# Designing an antibody Fv against a BRCT domain

The target is a BRCT domain-containing protein from Streptosporangiaceae.

Target sequence: MRRFELQPGDQVVFTGEMDDDREVWEGRARQAGYLPHPNVTKKVRLVVAADPDSLSGKARKARAYGIPIVTPHAFVGMLG

Starting Fv, numbered sequentially along each chain: VH: EVQLVESGGGLVQPGGSLRLSCAASGLTISLYAMSWVRQAPGKGLEWVSVFFGGNITKNADSVKGRFTISRDNSKNTLYLQMNSLRAEDTAVYYCARDDSSRPTLVWGQGTTVTVSS VL: DIQMTQSPSSLSASVGDRVTITCRASQSIDNDLNWYQQKPGKAPKLLIYAASKLGSGVPSRFSGSGSGTDFTLTISSLQPEDFAIYYCQEAYDRRSGLTFGPGTKVDIK

Modelled complex:
Amino acid sequence: MRRFELQPGDQVVFTGEMDDDREVWEGRARQAGYLPHPNVTKKVRLVVAADPDSLSGKARKARAYGIPIVTPHAFVGMLG
Amino acid sequence: EVQLVESGGGLVQPGGSLRLSCAASGLTISLYAMSWVRQAPGKGLEWVSVFFGGNITKNADSVKGRFTISRDNSKNTLYLQMNSLRAEDTAVYYCARDDSSRPTLVWGQGTTVTVSS
Amino acid sequence: DIQMTQSPSSLSASVGDRVTITCRASQSIDNDLNWYQQKPGKAPKLLIYAASKLGSGVPSRFSGSGSGTDFTLTISSLQPEDFAIYYCQEAYDRRSGLTFGPGTKVDIK
């Protein structure tokens, strides 16, 4: 199993309702050098979902493309 | 109300330098990617440079090595340092919030740069 | 590098007409395509993002469709205030930079 790492400039998608405003979450990603993106495409490296088991369109596309889905808590741990 | 105000444009000779500023209000620019886009007289839009965050930047090939985008978060201001200017750099330069995740893009009114001998 | 083309380069239409503008990318950009409107002497304004989603405050007569390489902007009933130049723009690989199409000028008869 390949070890997952985000690199500067990688695109991330946020989906689902979270405890902070989306703008704040996206700002955290940008401060770490990642690029928030509005839609799941094959260039997206990570989806951050309030519910990783969601049946939303974004979550389904992420699973179809093999893109990792993590919780907001797990994402915060990746910002280190 | 979000507002972006560009300044620093003017007339400059070929080979000269100029620094553009984009002062933001109603928007904390450190939360967004910020771009410069230019438009030569009678021509289309041309992306010039972007500041993504985390000190990650990208220039278009046409300005690579000559232009440097930067940001001062304490002043909430974006800059474009333009060196070795050429006649083809003549354009209106727009500052823009380049936030593709929340596409409520805001463009400034532009500042005009004229490169002429 | 992604290159964008637009068709037609210009058109004239009457108030009330349905107007269709196309944009083509040199490689697939999924649905990472934006449409902008620019009026003379003004900065561009976002109309459509993610190929089909309406920007804030944009009238419902504007719509976008397409994915992959072929995209369409439609104005269902042209209004006098829609005289402008319309640009498409790809946002697929942000690390590679962004590319605007050459523009389509819409004149009102």

Every structure and binding outcome here is a computed prediction, and nothing was measured.

## Around the target's His37 and Thr41

The first mutant combines heavy D99E with light D32N + Y92N, and it ranks far lower than the starting design. The model finds no convincing way to dock it. Light Asp32 hydrogen-bonds to the target's His37 and light Tyr92 rests on Thr41 and Lys43, while heavy Asp99 only grazes Arg30. Losing the acid or the ring could matter, but the three mutations can't be separated.

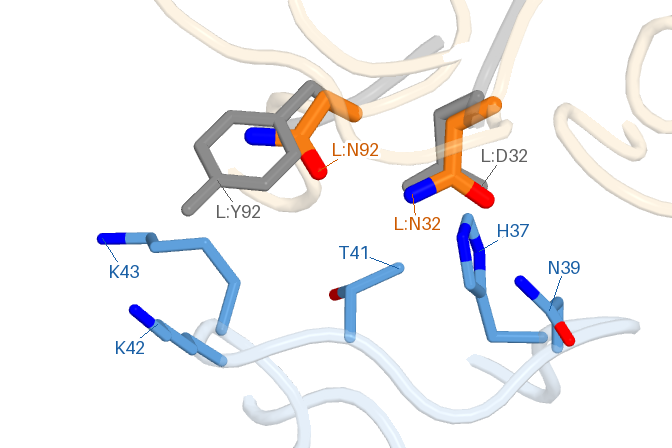
Light Y92N + D32N, overlaid on the earlier pose near His37, Thr41 and Lys43, with old side chains gray, new ones orange and target residues blue. Throughout, dashed lines are the polar contacts of just the one model drawn; the discussion ignores those that don't recur across predictions.

Heavy Y32P with light D30E + D32E brings a predicted gain. The longer light Glu32 keeps the hydrogen bond to His37 and also reaches the target's Asn39 and Thr41. Light Glu30, like the aspartate before it, lies against Thr41 and bonds to the Lys42 backbone. Heavy Pro32 gives up the tyrosine's bond to Glu23, while heavy Pro103 now meets His37. The extra reach of Glu32 may help, though no mutation is isolated. All three carry forward into the incumbent, the best design so far.

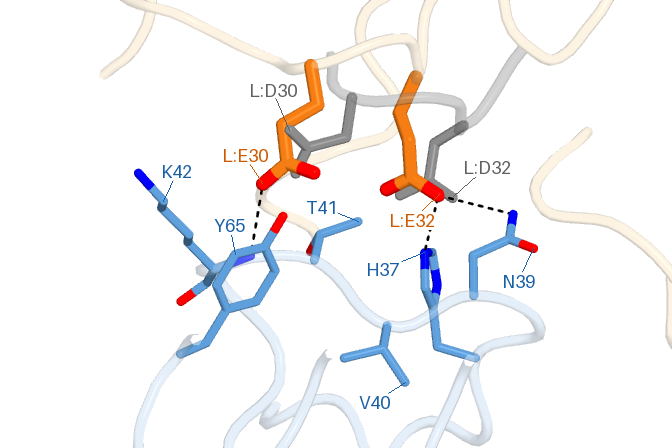
Light D32E + D30E beside the target's His37, Asn39, Thr41 and Lys42.

With heavy I56L + S100Q and light Y92H, computed binding drops sharply, leaving no reliable pose. In the incumbent, heavy Ile56 sits against the target's Pro8 and Gly33, and heavy Ser100 brushes Arg30. Leucine branches differently, glutamine needs more room, and histidine offers Thr41 and Lys43 a smaller, more polar ring. Any of these could be responsible.

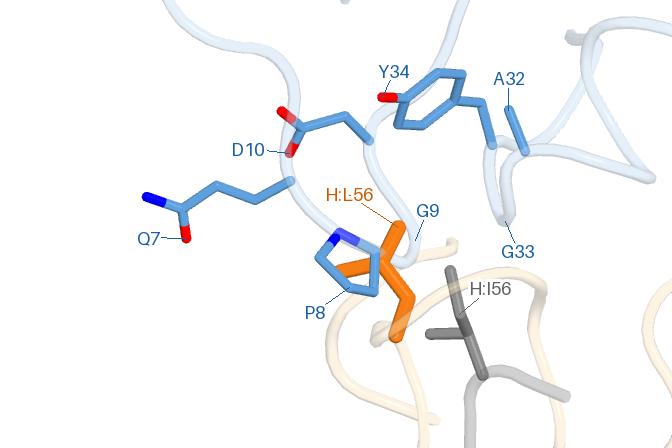
Heavy I56L, overlaid on the earlier pose near the target's Pro8 and Gly33.

Light E32T on its own is much less likely to bind, by the model. Threonine is short and uncharged, so it probably cannot replace the acid's hydrogen bonds to the target's His37 and Asn39.

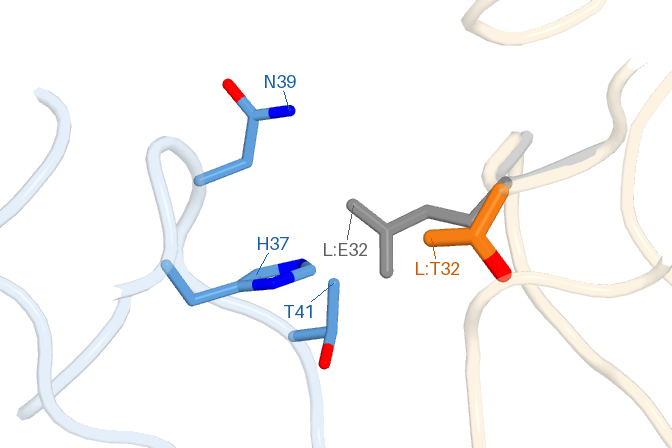
Light E32T, overlaid on the earlier pose near the target's His37, Asn39 and Thr41.

## Along the target's Gln7 to Gln11 and Lys43

Heavy G54Y with light E30D + D93E gives a large predicted loss and no trustworthy complex. Heavy Gly54 makes a backbone-to-backbone hydrogen bond with the target's Gln31, a close approach that a tyrosine might obstruct. Lengthening light Asp93 could also disturb its salt bridge to Lys43. Light Asp30 is a weaker suspect, since it made the same contacts as glutamate in the starting design.

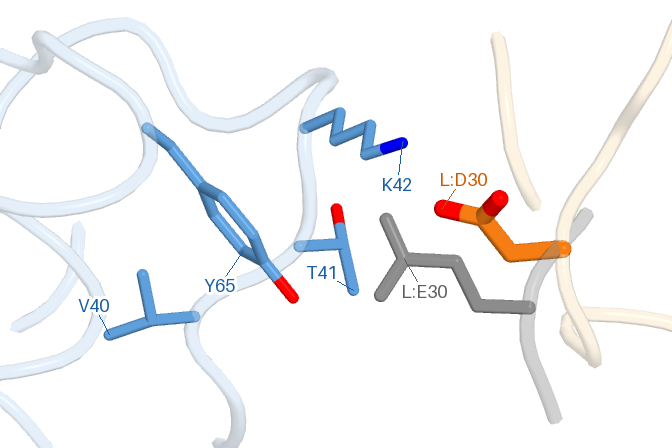
Light E30D beside the target's Thr41 and Lys42.

Next, heavy G53Q + R102K with light R94K ranks far worse, and its placement is uncertain. Heavy Gly53 skims the target's Arg30, Gln31 and Gly33, where glutamine may not fit. Heavy Arg102 hardly meets Pro38, and light Arg94 leans on Leu35. Both lysines preserve the charge, so size or shape is a likelier problem.

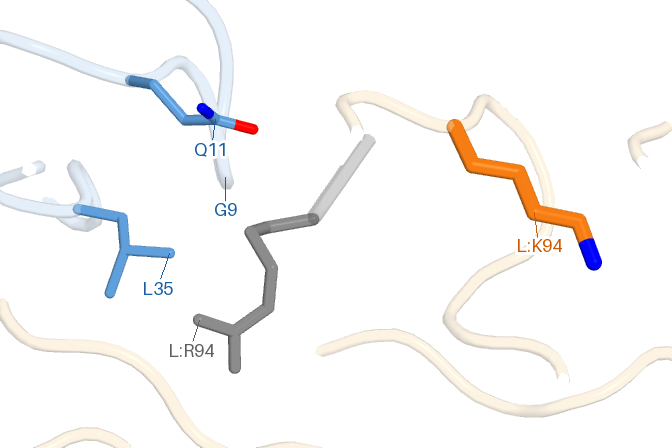
Light R94K, overlaid on the earlier pose near the target's Gln11 and Leu35.

Light R95K ranks higher and becomes the incumbent. Lysine keeps the arginine's salt bridge to the target's Asp10 and its contact with Gly9. The hydrogen bond to Gln7 disappears, as does a contact between heavy Phe52 and Pro8. A positive charge seems sufficient here, but the contacts don't explain the improvement.

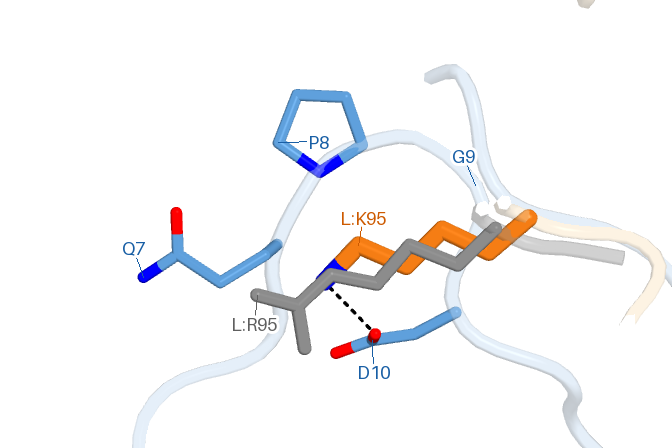
Light R95K beside the target's Gln7, Gly9 and Asp10.

Computed binding goes down steeply with light D93S. Aspartate pairs with the target's positively charged Lys43, and a neutral serine cannot form that salt bridge, which may be why no dependable pose emerges.

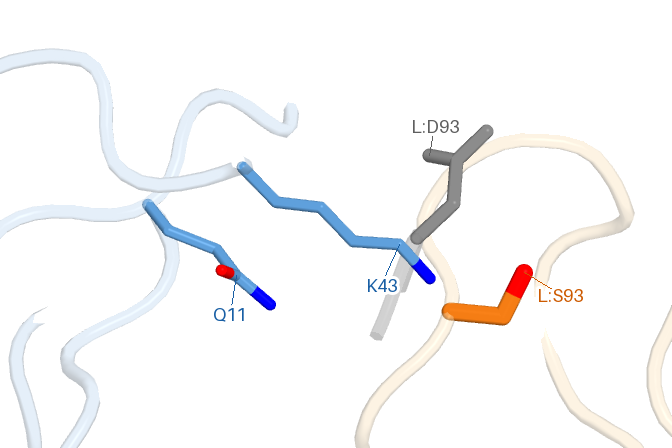
Light D93S beside the target's Gln11 and Lys43.

Light D93Q also ranks far below the incumbent. Glutamine offers reach and hydrogen bonding toward Lys43, but no charge. With short and long neutral residues both losing, the acid appears important. The earlier glutamate came with other mutations, so it leaves the question of length open.

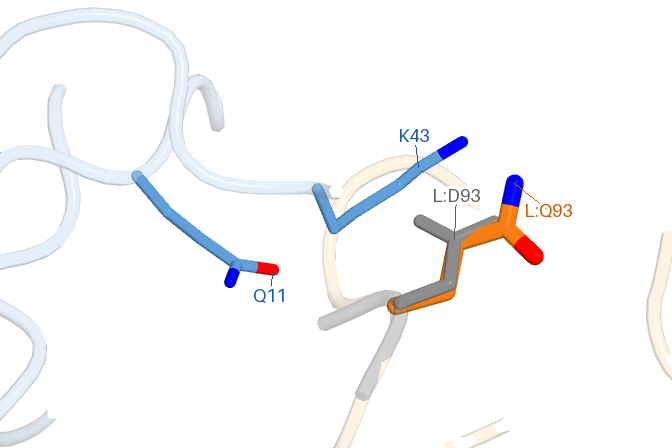
Light D93Q, overlaid on the earlier pose near the target's Gln11 and Lys43.

## Across the target's Leu35 to Lys42

For light E30Y + Y92S + R94K, the predicted loss is large and the docking unresolved. The mutant removes the acid that bonds to the target's Lys42 backbone and the ring covering Thr41 and Lys43. It also replaces an arginine that, in this incumbent, touches Leu35 and hydrogen-bonds to Gln11, Pro36 and His37. So much changes that no single cause stands out.

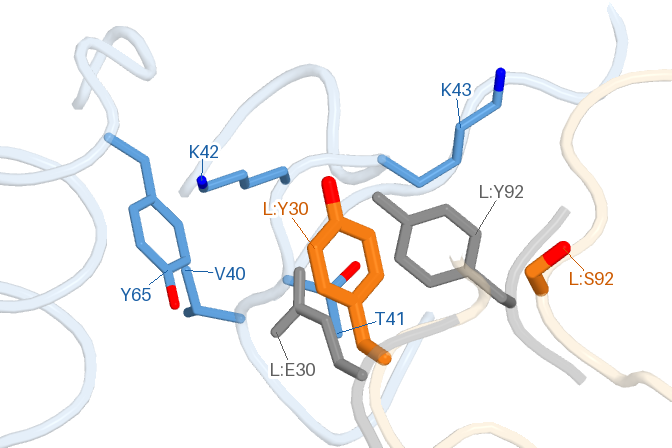
Light E30Y + Y92S, overlaid on the earlier pose near the target's Thr41, Lys42 and Lys43.

Light E32Q is far less likely to bind, according to the model. Glutamine nearly matches the shape of the glutamate that bonds to the target's His37 and lies against Thr41, so this points to charge. Only aspartate and glutamate have given credible poses here, perhaps because a carboxylate is a stronger hydrogen-bond acceptor for histidine.

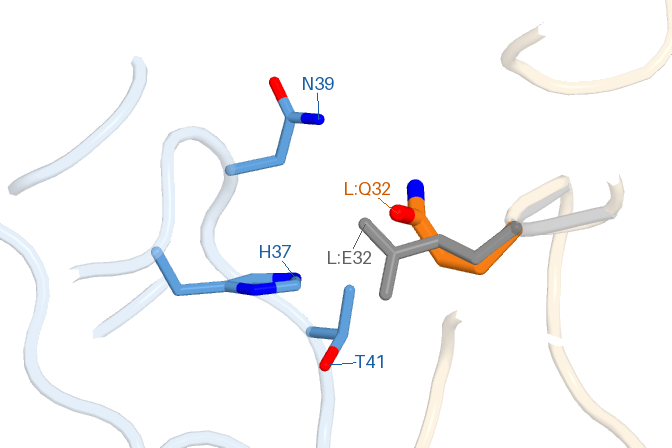
Light E32Q, overlaid on the earlier pose near the target's His37, Asn39 and Thr41.

## The heavy chain and the target's helix

Heavy S100F ranks much worse, with no settled pose. The serine only brushes the target's Glu26, yet a light contact need not mean spare room. A bulky ring may crowd this helix, which would also fit the earlier loss involving glutamine.

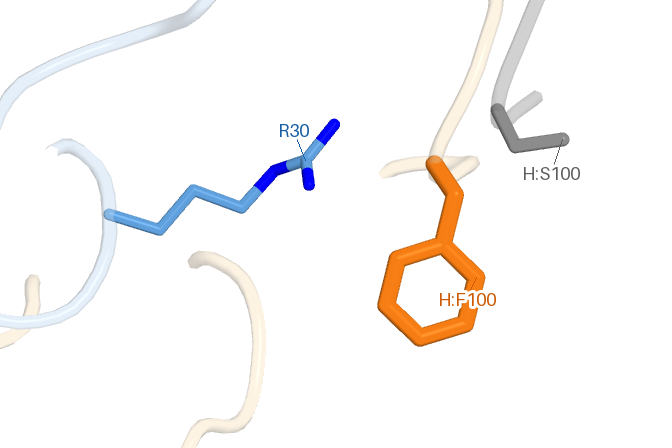
Heavy S100F beside the target's Arg30.

Computed binding goes up with heavy P103A, which joins the incumbent. Alanine keeps the proline's contact with the target's Pro38 and lets go of His37, while heavy Ser100 gains a hydrogen bond to Glu26. Removing the rigid ring may let CDR-H3 settle more comfortably against the helix.

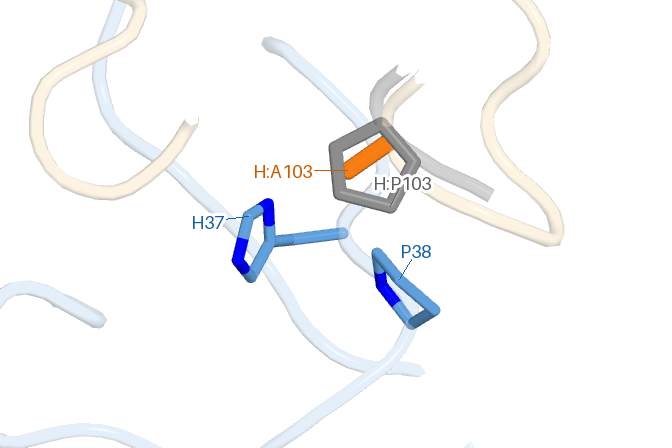
Heavy P103A beside the target's His37 and Pro38.

Heavy S30F with light E30I + D93Q produces a steep predicted loss and cannot be placed reliably. Heavy Ser30 hydrogen-bonds to the target's Glu23 and Arg30, and light Glu30 to the Lys42 backbone, which greasy side chains cannot do. D93Q was already costly alone, although Asp93 now touches Lys43 without a modelled salt bridge.

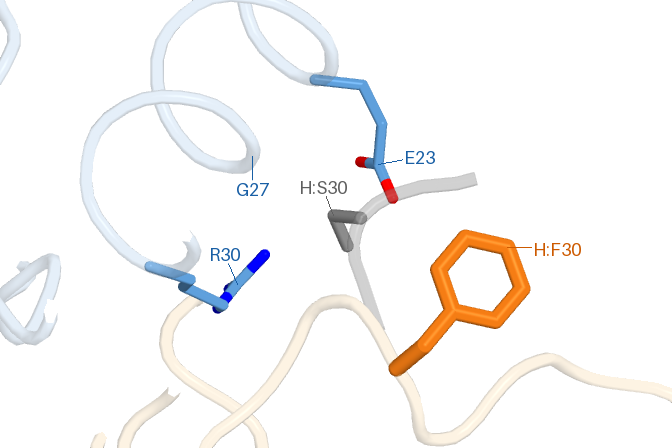
Heavy S30F, overlaid on the earlier pose near the target's Glu23 and Arg30.

Heavy L31Y + P32Y with light Y92F ranks lower. Light Phe92 keeps the backbone bond to the target's Gln11 and still covers Thr41 and Lys43, so those contacts don't need the hydroxyl. Heavy Tyr31 gains a backbone bond to Arg30 and light Glu32 a bond to Asn39, while heavy Tyr32 only grazes the helix. However, light Arg94 no longer nestles against Gln11 and Leu35, and heavy Ile56 leaves Gly33. That lost packing may outweigh the new bonds.

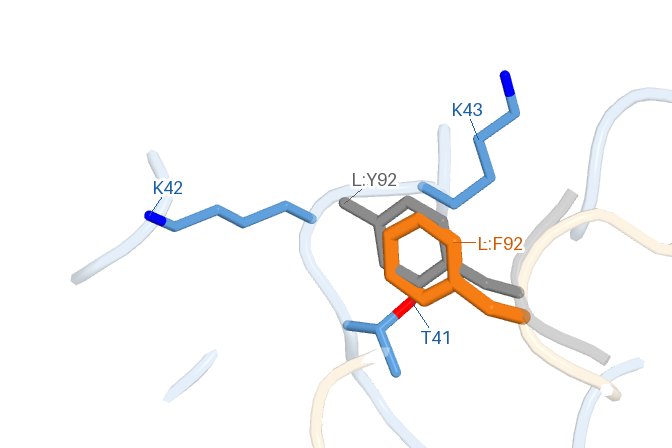
Light Y92F beside the target's Thr41, Lys42 and Lys43.

## What this target wants

The best design carries heavy Y32P + P103A and light D30E + D32E + R95K. It ranks far above the start, with a confidently predicted interface.

Final sequence: VH: EVQLVESGGGLVQPGGSLRLSCAASGLTISLPAMSWVRQAPGKGLEWVSVFFGGNITKNADSVKGRFTISRDNSKNTLYLQMNSLRAEDTAVYYCARDDSSRATLVWGQGTTVTVSS VL: DIQMTQSPSSLSASVGDRVTITCRASQSIENELNWYQQKPGKAPKLLIYAASKLGSGVPSRFSGSGSGTDFTLTISSLQPEDFAIYYCQEAYDRKSGLTFGPGTKVDIK

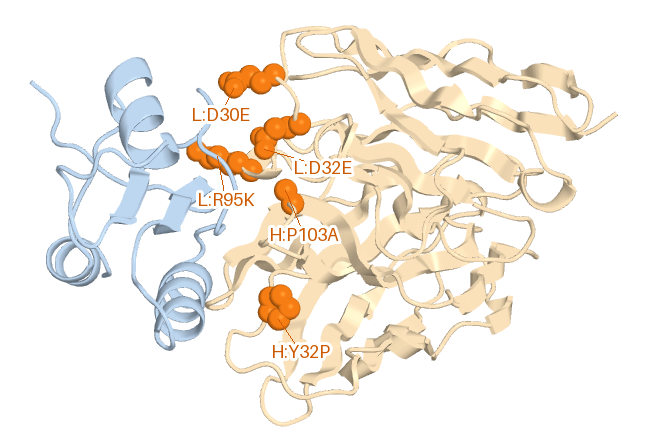
The whole final complex, with the target pale blue, the binder pale orange and side chains that differ from the start as orange spheres.

The predictions most clearly favor an acid at light 32, facing the target's His37, and aspartate at light 93, beside Lys43. They prefer lysine to arginine at light 95, opposite Asp10. On the heavy chain they favor small CDR-H3 residues, with Ser100 bonding to Glu26 and Arg30 and Ala103 against Pro38.

Other contacts are supported less directly. Light Glu30 bonds to the Lys42 backbone, aromatic light Tyr92 covers Thr41 and Lys43, and light Arg94 spans Gln11 and Leu35 to His37. Heavy Ser30 bonds to Glu23 and Arg30, while hydrophobic heavy Phe52 and Ile56 together cover Pro8, Gly9, Gly33 and Leu35.

The model argues against neutralizing light 32 or 93, even with a similar amide, and against bulk at heavy 100. Enlarging heavy Ser30, Gly53 or Gly54 also looks risky, though those mutations were only tried in combination.